# Side-chain swaps in a nanobody against a DUF5753 protein

The target is a DUF5753 domain-containing protein from Embleya hyalina, and the sequence used may be a single domain of it.

Target sequence: MGIRMSENLADLANRCRAADGLLKVSLREMREELGYGKLGKWVLVALAEALQAEQIGSIPLWILDPRINDEPRQEQTIWLYDIAEGSGFAQAMEIAADPTQYEDSAIRDVYDRLVVDEVGMTAEQKLARIRRLCDS

The site spans helical residues around A48, L61 and E94, strand residues I56 to S58, and loops carrying E85, Y102 and E103. The binder is a 118-residue nanobody, numbered sequentially rather than by an antibody scheme.

Starting binder: QVQLQESGGGLVQPGGSLRLSCAASGSSSIIFKMGWYRQVPGKERELVATISSNQLTSFADSARGRFTISRGNAKNTVYLQMNNLKPEDTAVYYCWSKESLFTPATTWGQGTQVTVSS

The two are predicted to dock like this:
């Protein structure tokens, strides 16, 4: 296949969703999907923006941060995850990027959503938890 | 270039309610964070509330419990529902946005006056 004609990451986002919301990819794959011939720090910004447009997050954050990864290499890999509405994992990653942007109760609420597991919960307890998450 | 336009400000009696709206234009993608700040003349601009594209909210102590924030990602709109308004809520309210997680660039609206007076 010759030149890539895509200027977005919609196909990659669909692959992530088809992989149950978590997908490992290389910077090469992302660069090619977005249609760039070279990988540089400006391409990292474009990749990060294209992922945001598709509501896909990435880990680790530093790989797409041009202030940290100023000499990106095509073989570097990242994990992509589906931000799908209200995801506790995605919200935790947003908080971890800069916790000083959030009040204590917001951080506590996200923590509670992640560490309150279903072990030992009755069906009513699970429903009550779901209602609380939906109401917040 | 993102541009923000506020609406919904006005005069209201103590205990009343107002709903502020803000629409963003100039971006073809979902804006990372949107929200509201306010400023009383002679004081520093202060946070009221923000909401991310991931629906994660943050509130100043003075707003928590009385105000709610919501957004429409497809249209890059943000709304601030203000209830049980008090005279100290009187200020110019500015829509605010941060387009991307990794860039420091933020955008401010022109502001809309909210006056709470008996």
């Amino acid at each position: 296949m010759g030149i890539r004609m895509s200027e977005n990451l919609a196909d990659l986002a669909n692959r992530c969703r088809a992989a149950d919301g978590l997908l490992k990819v290389s910077l090469r794959e992302m660069r090619e999907e977005l249609g760039y011939g070279k990988l540089g720090k400006w391409v990292l910004v474009a990749l990060a923006e294209a992922l945001q447009a598709e509501q896909i997050g990435s880990i680790p954050l530093w790989i797409l941060d041009p202030r940290i990864n100023d000499e990106p290499r095509q073989e570097q890999t990242i994990w992509l995850y589906d931000i799908a509405e209200g995801s506790g994992f995605a919200q935790a990653m947003e908080i971890a990027a800069d916790p000083t942007q959030y009040e204590d109760s917001a951080i506590r609420d996200v923590y509670d959503r992640l560490v309150v597991d279903e072990v030992g919960m009755t069906a009513e307890q699970k429903l009550a938890r779901i209602r609380r998450l939906c109401d917040s | 270039q993102v541009q923000l336009q506020e609406s919904g400000g006005g005069l209201v009696q103590p205990g009343g309610s107002l709903r502020l709206s803000c629409a963003a234009s100039g971006s073809s993608s979902i804006i990372f964070k949107m929200g509201w700040y306010r400023q009383v003349p002679g004081k520093e601009r202060e946070l009221v509330a923000t909401i991310s594209s991931n629906q994660l909210t943050s509130f100043a102590d003075s707003a928590r419990g009385r105000f709610t924030i919501s957004r429409g990602n497809a249209k890059n709109t943000v709304y601030l529902q203000m209830n049980n308004l008090k005279p100290e809520d009187t200020a110019v309210y500015y829509c605010w946005s941060k387009e991307s997680l990794f860039t420091p660039a933020t955008t401010w609206g022109q502001g809309t006056q909210v006056t709470v007076s008996s």

All structures, and all judgments of whether binding rises, falls or holds, are computed rather than measured. Each variant is built on and compared with the reference, the best design so far. Swaps always refer to the binder.

## The face around target E94

Were the binder to take on F32N/S52H, the predicted result would be a large loss of binding. In the reference, binder F32 in CDR1 rests against target E94, and binder S52 in CDR2 hydrogen-bonds to the same glutamate. The variant has no reliable placement on the target. Losing the aromatic ring or crowding the serine's position could each be responsible.

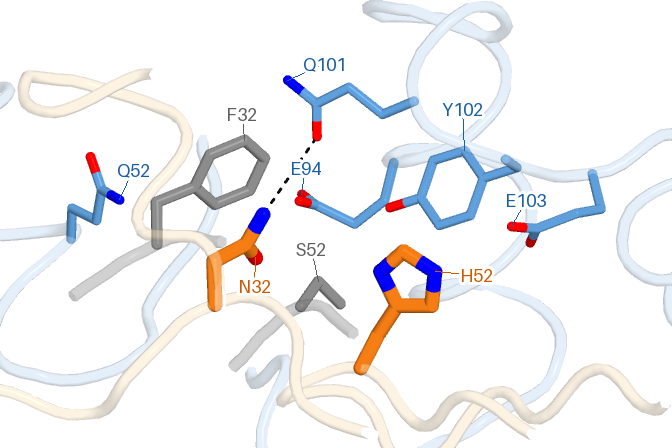
F32N/S52H near target E94, Q101 and Y102, with old side chains in gray, new ones in orange and target residues in blue. Only one of the repeated predictions is pictured each time, with dashes for its possible hydrogen bonds; only those that persist from model to model count as bonds in the text.

L56H/S100G leaves the binder much weaker in the prediction, with no dependable pose. Binder L56 in CDR2 normally nestles among target Q91, E94, I95 and Y102, while binder S100 in CDR3 only grazes target E49 and Q52. A polar ring may suit the leucine's niche poorly, though glycine could also loosen CDR3.

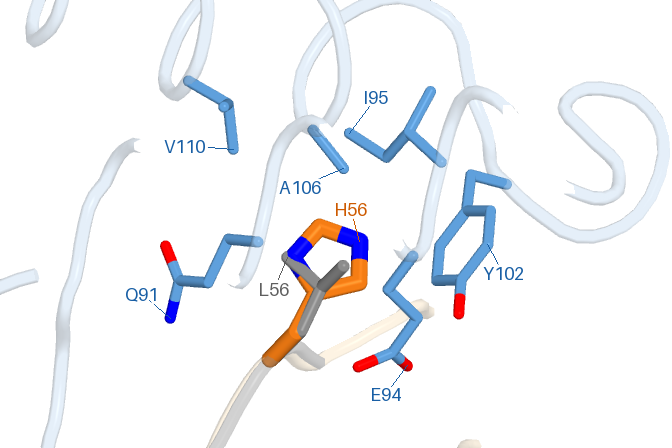
L56H laid onto the earlier design's pose, among target Q91, E94, I95 and Y102.

Swap in S53T/Q55E and the binder is expected to bind about as well as the reference, which stays in place. Before and after, binder position 53 brushes target Q55, and binder position 55 brushes target Q91. These CDR2 residues seem too peripheral for this added methyl group and charge to matter much.

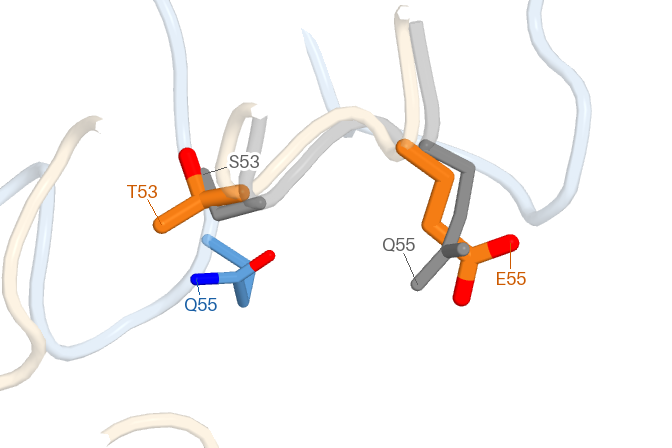
S53T/Q55E beside target Q55.

With K33L/S52H, predicted binding drops sharply. Binder K33 in CDR1 hydrogen-bonds to target Y102, which a leucine side chain cannot do, and histidine again displaces the serine that bonds to target E94. No trustworthy complex emerges. Both variants carrying H52 behave this way, which casts suspicion on it without isolating it.

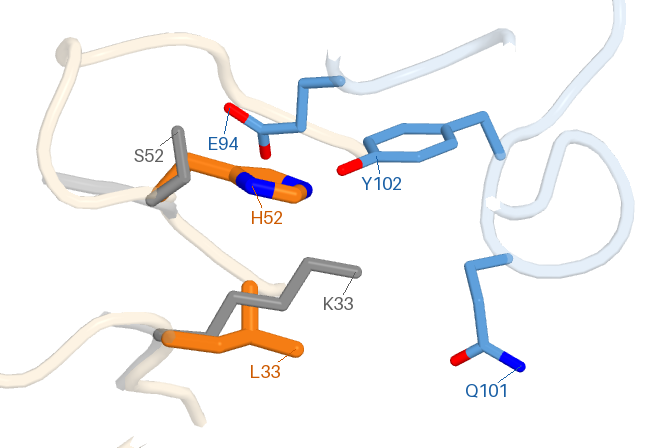
K33L/S52H laid onto the earlier design's pose, near target E94, Q101 and Y102.

## Contacts across the three CDRs

When L56T/F102I is introduced, the modelled complex is far weaker and its pose uncertain. Binder F102 in CDR3 lies against target A48, L61, L64 and D65, a mostly nonpolar patch, and binder L56 sits beside target I95. Both replacements are smaller and branch close to the backbone, so either may leave its surface poorly covered.

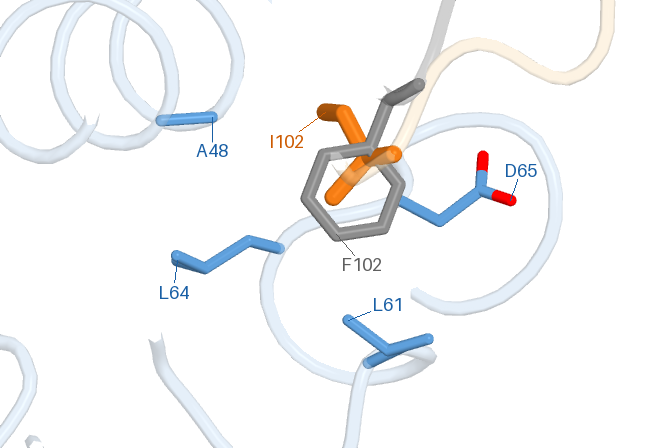
F102I against target A48, L61, L64 and D65.

K33R is predicted to improve binding, and it becomes the reference. Where lysine hydrogen-bonds to target Y102, the longer arginine lies against that residue and bonds to the backbone of target Q101.

Nearby contacts rearrange too. Target E103 loses its bonds to binder F59 and framework R64, but gains contact with framework L47 and a backbone hydrogen bond from binder S58. Binder R64 now meets target S105. The gain may reflect this resettling as much as the arginine's own contacts.

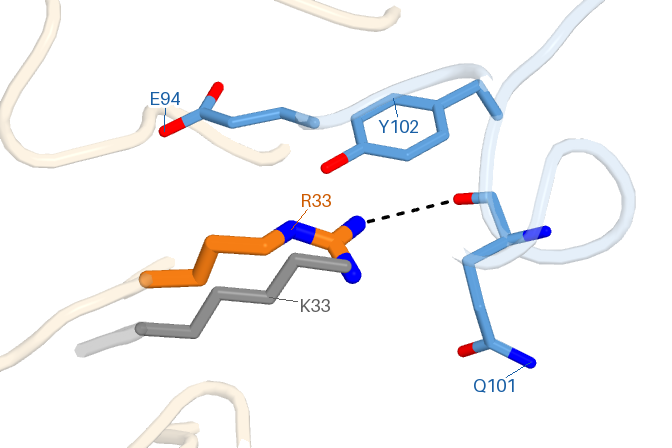
K33R beside target E94, Q101 and Y102.

N54S leaves the binder plainly weaker in the calculation. Binder N54 in CDR2 touches target I83 and hydrogen-bonds through backbone to target Q91. Serine keeps that bond and adds bonds to target G86 and E94, but gives up I83. Farther off, binder R64 trades target S105 and D109 for E103, and binder L47 loses its contact. The new hydrogen bonds apparently do not make up for the altered fit.

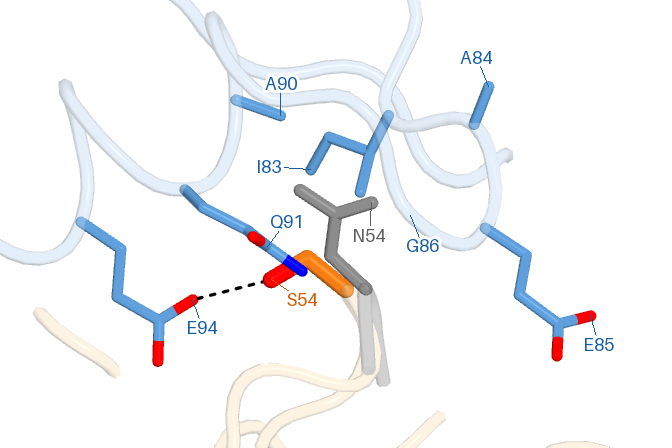
N54S among target I83, G86, Q91 and E94.

Swap in S29F and the binder ends up with much poorer predicted binding and no credible docking position. Binder S29 in CDR1 sits against target A53. A phenyl ring may be too large there, or may distort the loop.

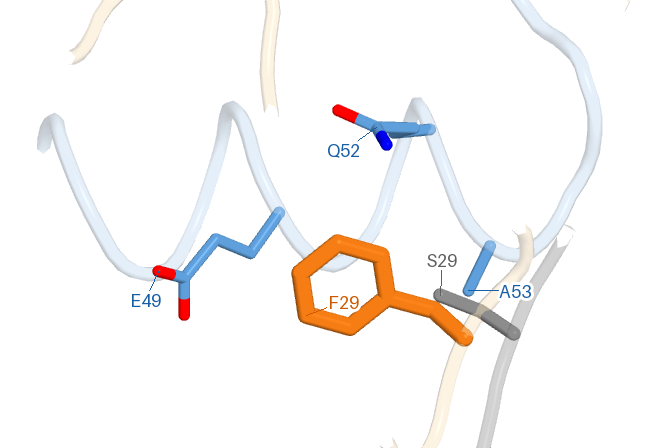
S29F near target E49, Q52 and A53.

## CDR2 beside target E85 and E103

Under N54T/Q55R, computed binding falls steeply. Binder T54 keeps the bond to target Q91 and engages E94 but loses I83, while binder R55 turns a simple contact with target E85 into a salt bridge. Meanwhile, binder R33 no longer lies against target Y102, and binder R64 leaves target S105 and D109. These losses may outweigh the new charge pair, though neither swap can be singled out.

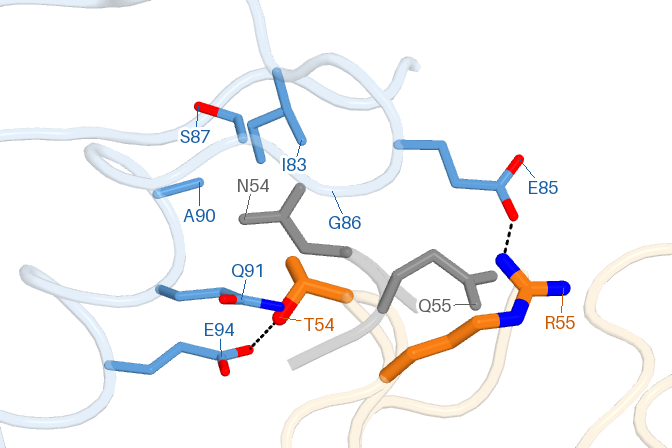
N54T/Q55R near target I83, E85, Q91 and E94.

When S58D is introduced, the predicted complex is much weaker. Like the serine, binder D58 hydrogen-bonds to the backbone of target E103, and it also presses against target Y102, E103 and A106. Binder R64 loses some contact with target S105. A plausible cost is that aspartate brings a negative charge close to a glutamate.

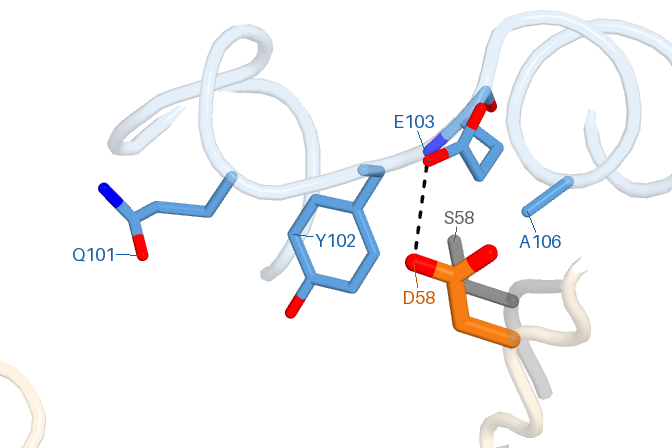
S58D beside target Y102, E103 and A106.

## The surfaces at target L61 and Q101

Were the binder to take on I30P/F102Y, the expected result would be stronger binding, so both swaps enter the reference. Binder Y102 retains the phenylalanine's contacts with target A48, L61 and L64 and extends to L51, Q52, G57 and S58. It also hydrogen-bonds to the backbone of target I56 and to both backbone and side chain of target S58. Tyrosine seems well matched to a nonpolar pocket with a polar edge.

In CDR1, binder P30 stays against target Q55, and its backbone bond moves there from target Q52, which now bonds to binder L101. Proline may also steady the loop, so the credit cannot be divided.

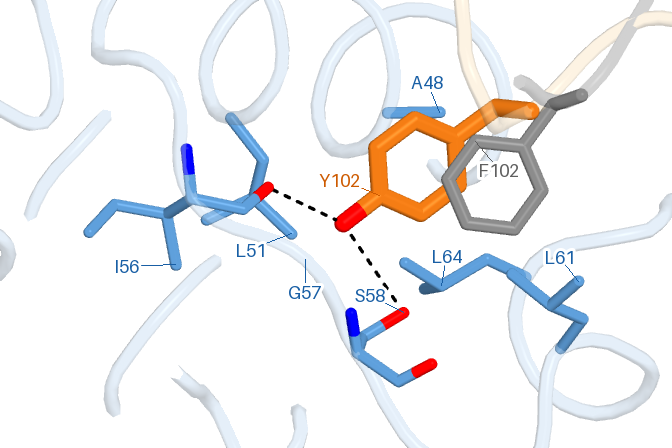
F102Y among target A48, L51, I56, S58, L61 and L64.

R33Q/L56K leaves the binder far weaker by prediction, without a convincing pose. Glutamine has less reach than the arginine that meets target Q101 and Y102. Lysine puts a charge where leucine fits against target I95, and partly burying it could be costly even with target E94 nearby.

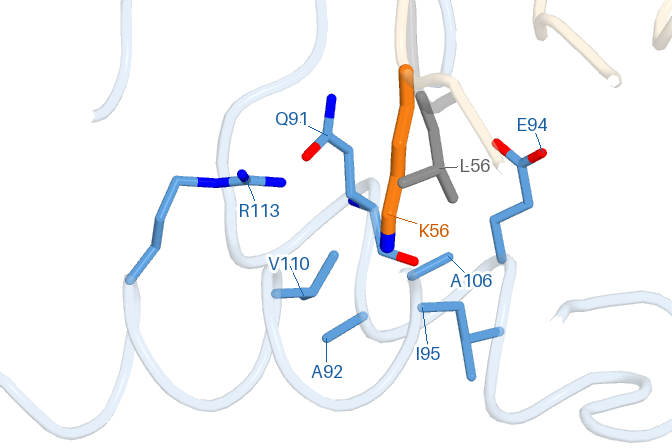
L56K laid onto the earlier design's pose, near target Q91, E94, I95 and R113.

Swap in Y102S and the binder is expected to bind much more weakly. Serine only skims target A48, D65 and R67, abandoning the tyrosine's pocket and its bonds to target I56 and S58. Binder L101 also loses its bond to target Q52. This single swap suggests that a hydroxyl is of little use without the ring that fills the pocket.

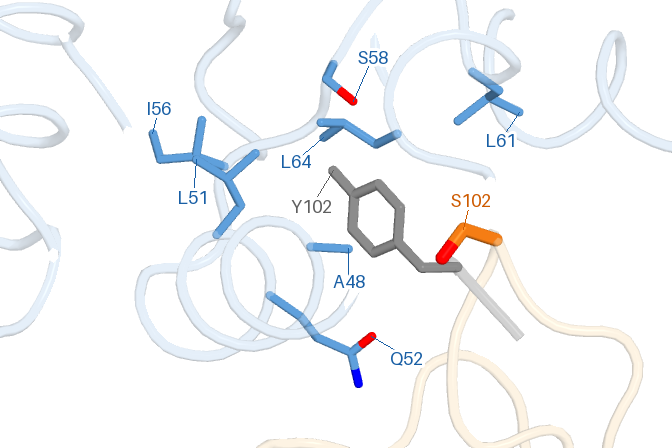
Y102S near target A48, L51, I56, S58, L61 and L64.

With R33L, predicted binding stays about level, and the reference keeps arginine. Leucine gives up the hydrogen bond and the contact with target Y102, resting against target Q101 instead. Nonpolar contact can apparently substitute here, so positive charge is not essential. This also points toward H52 as the trouble in K33L/S52H, although the background has since changed.

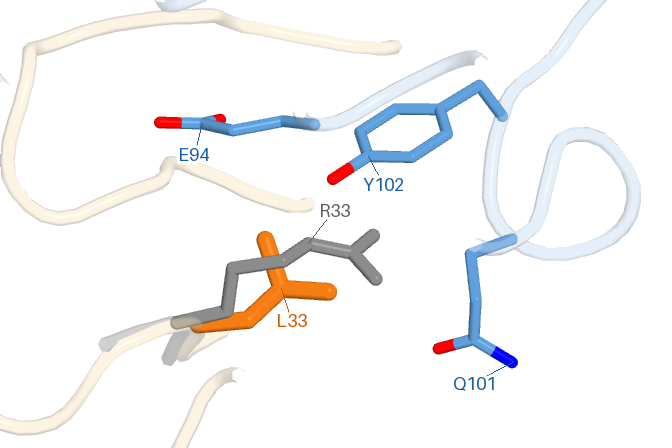
R33L beside target E94, Q101 and Y102.

## CDR2 near target Q91

When N54H is introduced, the computed complex is far weaker. In this reference, binder N54 bonds to both target Q91 and E94. Histidine keeps the E94 bond and lies against target I83, G86 and Q91, but the Q91 bond disappears. Binder S29 and R64 also lose contact with target A53 and S105, respectively, suggesting that the bulkier ring nudges the whole binder.

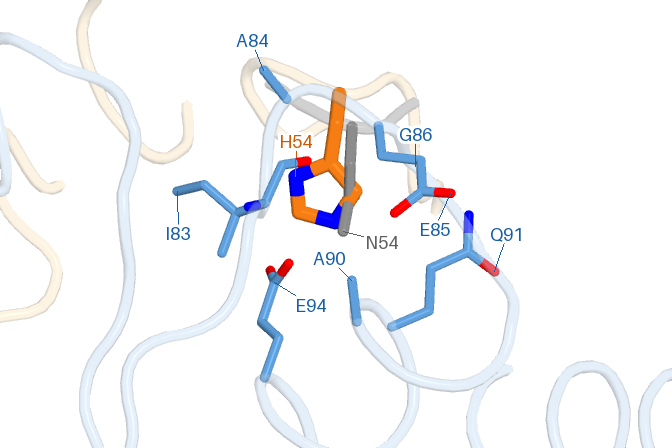
N54H among target I83, G86, Q91 and E94.

Were the binder to take on S52L, the prediction would be a large loss of binding. Leucine cannot make the serine's hydrogen bond to target E94 and touches target Q91 instead. The pose shifts: binder N54 leaves target Q91 and E94 for I83 and A84, and binder L56 loses target I95. Together with the histidine variants, this suggests that position 52 needs to be small as well as polar.

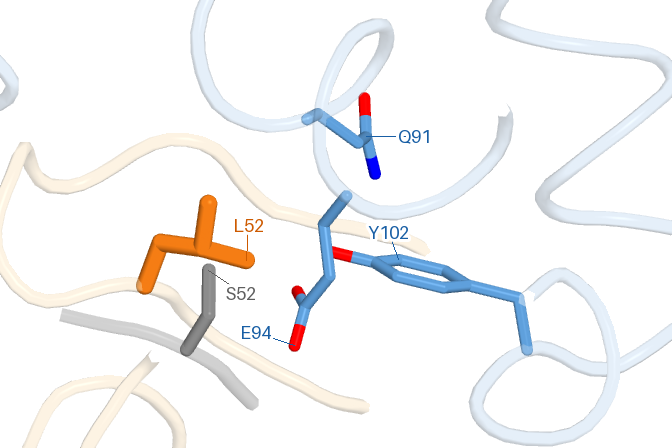
S52L near target Q91, E94 and Y102.

S53T/Q55G leaves the binder stronger in the model, and both swaps are carried forward. Binder T53 keeps the serine's hydrogen bond to target Q55, while binder G55 has only glancing contact with target E85 and Q91. Binder N54 settles against target Q91, and framework K75 gains a salt bridge to target E85. Glycine may let the CDR2 turn relax. T53 brought no gain earlier alongside E55, but that was a different background, so neither swap is isolated.

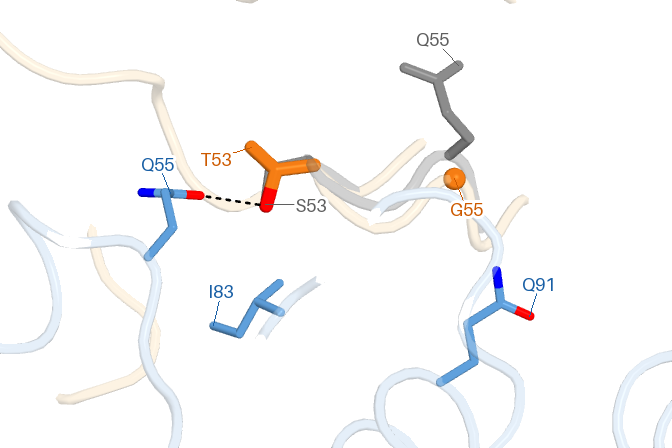
S53T/Q55G near target Q55, I83 and Q91.

## CDR3 near target Q52

Swap in L101I/Y102F and predicted binding roughly matches the reference, which is retained. Binder I101 still touches target L61 but loses the backbone bond to target Q52. Binder F102 keeps target A48, L61 and L64, and exchanges the bonds to target I56 and S58 for contact with D65 and a backbone bond to R67. Target Q52 loses binder S100 but gains bonds to binder P30 and E99. Such compensation may explain the tie, and it suggests that the ring matters more than its hydroxyl.

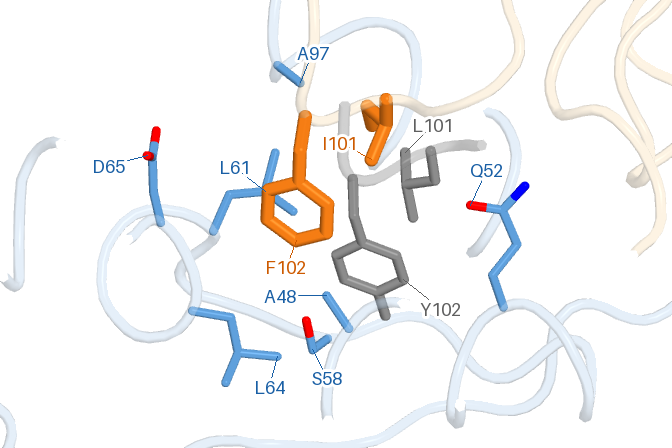
L101I/Y102F near target A48, Q52, S58, L61, L64 and D65.

## What the target wants

The best design overall carries I30P/K33R/S53T/Q55G/F102Y. It has a confidently modelled interface and far better predicted binding than the start.

Final binder: QVQLQESGGGLVQPGGSLRLSCAASGSSSPIFRMGWYRQVPGKERELVATISTNGLTSFADSARGRFTISRGNAKNTVYLQMNNLKPEDTAVYYCWSKESLYTPATTWGQGTQVTVSS

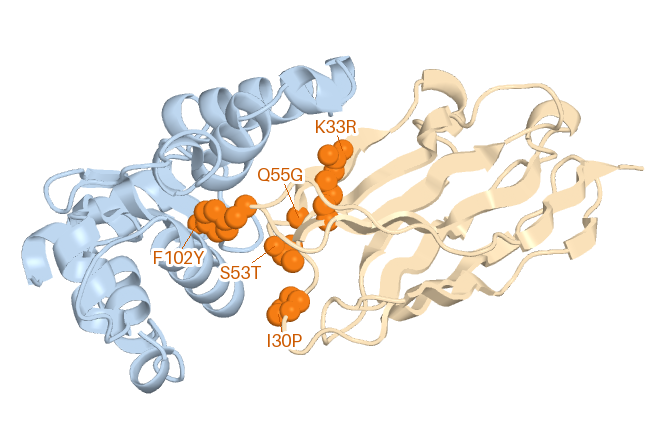
The whole final complex, with the target in pale blue, the binder in pale orange and side chains that differ from the start as orange spheres.

The predictions favor an aromatic ring at binder position 102, covering target A48, L61 and L64. Tyrosine adds bonds to the adjoining strand, though phenylalanine does about as well when paired with I101.

In CDR2, they favor a small hydrogen-bonding serine at 52 for target E94, asparagine at 54 beside target Q91, and uncharged serine at 58 by target E103. Leucine at 56 against target I95 and phenylalanine at 32 against target E94 also look worth keeping, although both were replaced only alongside other swaps.

Binder position 33, by target Q101, accepts arginine or leucine. P30 is favored together with Y102, and T53 together with G55. Framework R64 and K75 complete the modelled interface with salt bridges to target D109 and E85.

The predictions argue against bulk at binder positions 29 and 52, serine or histidine at 54, an acid at 58 and a small residue at 102. A new hydrogen bond or salt bridge is not enough in itself, since the favored designs keep all three CDRs and the framework seated together.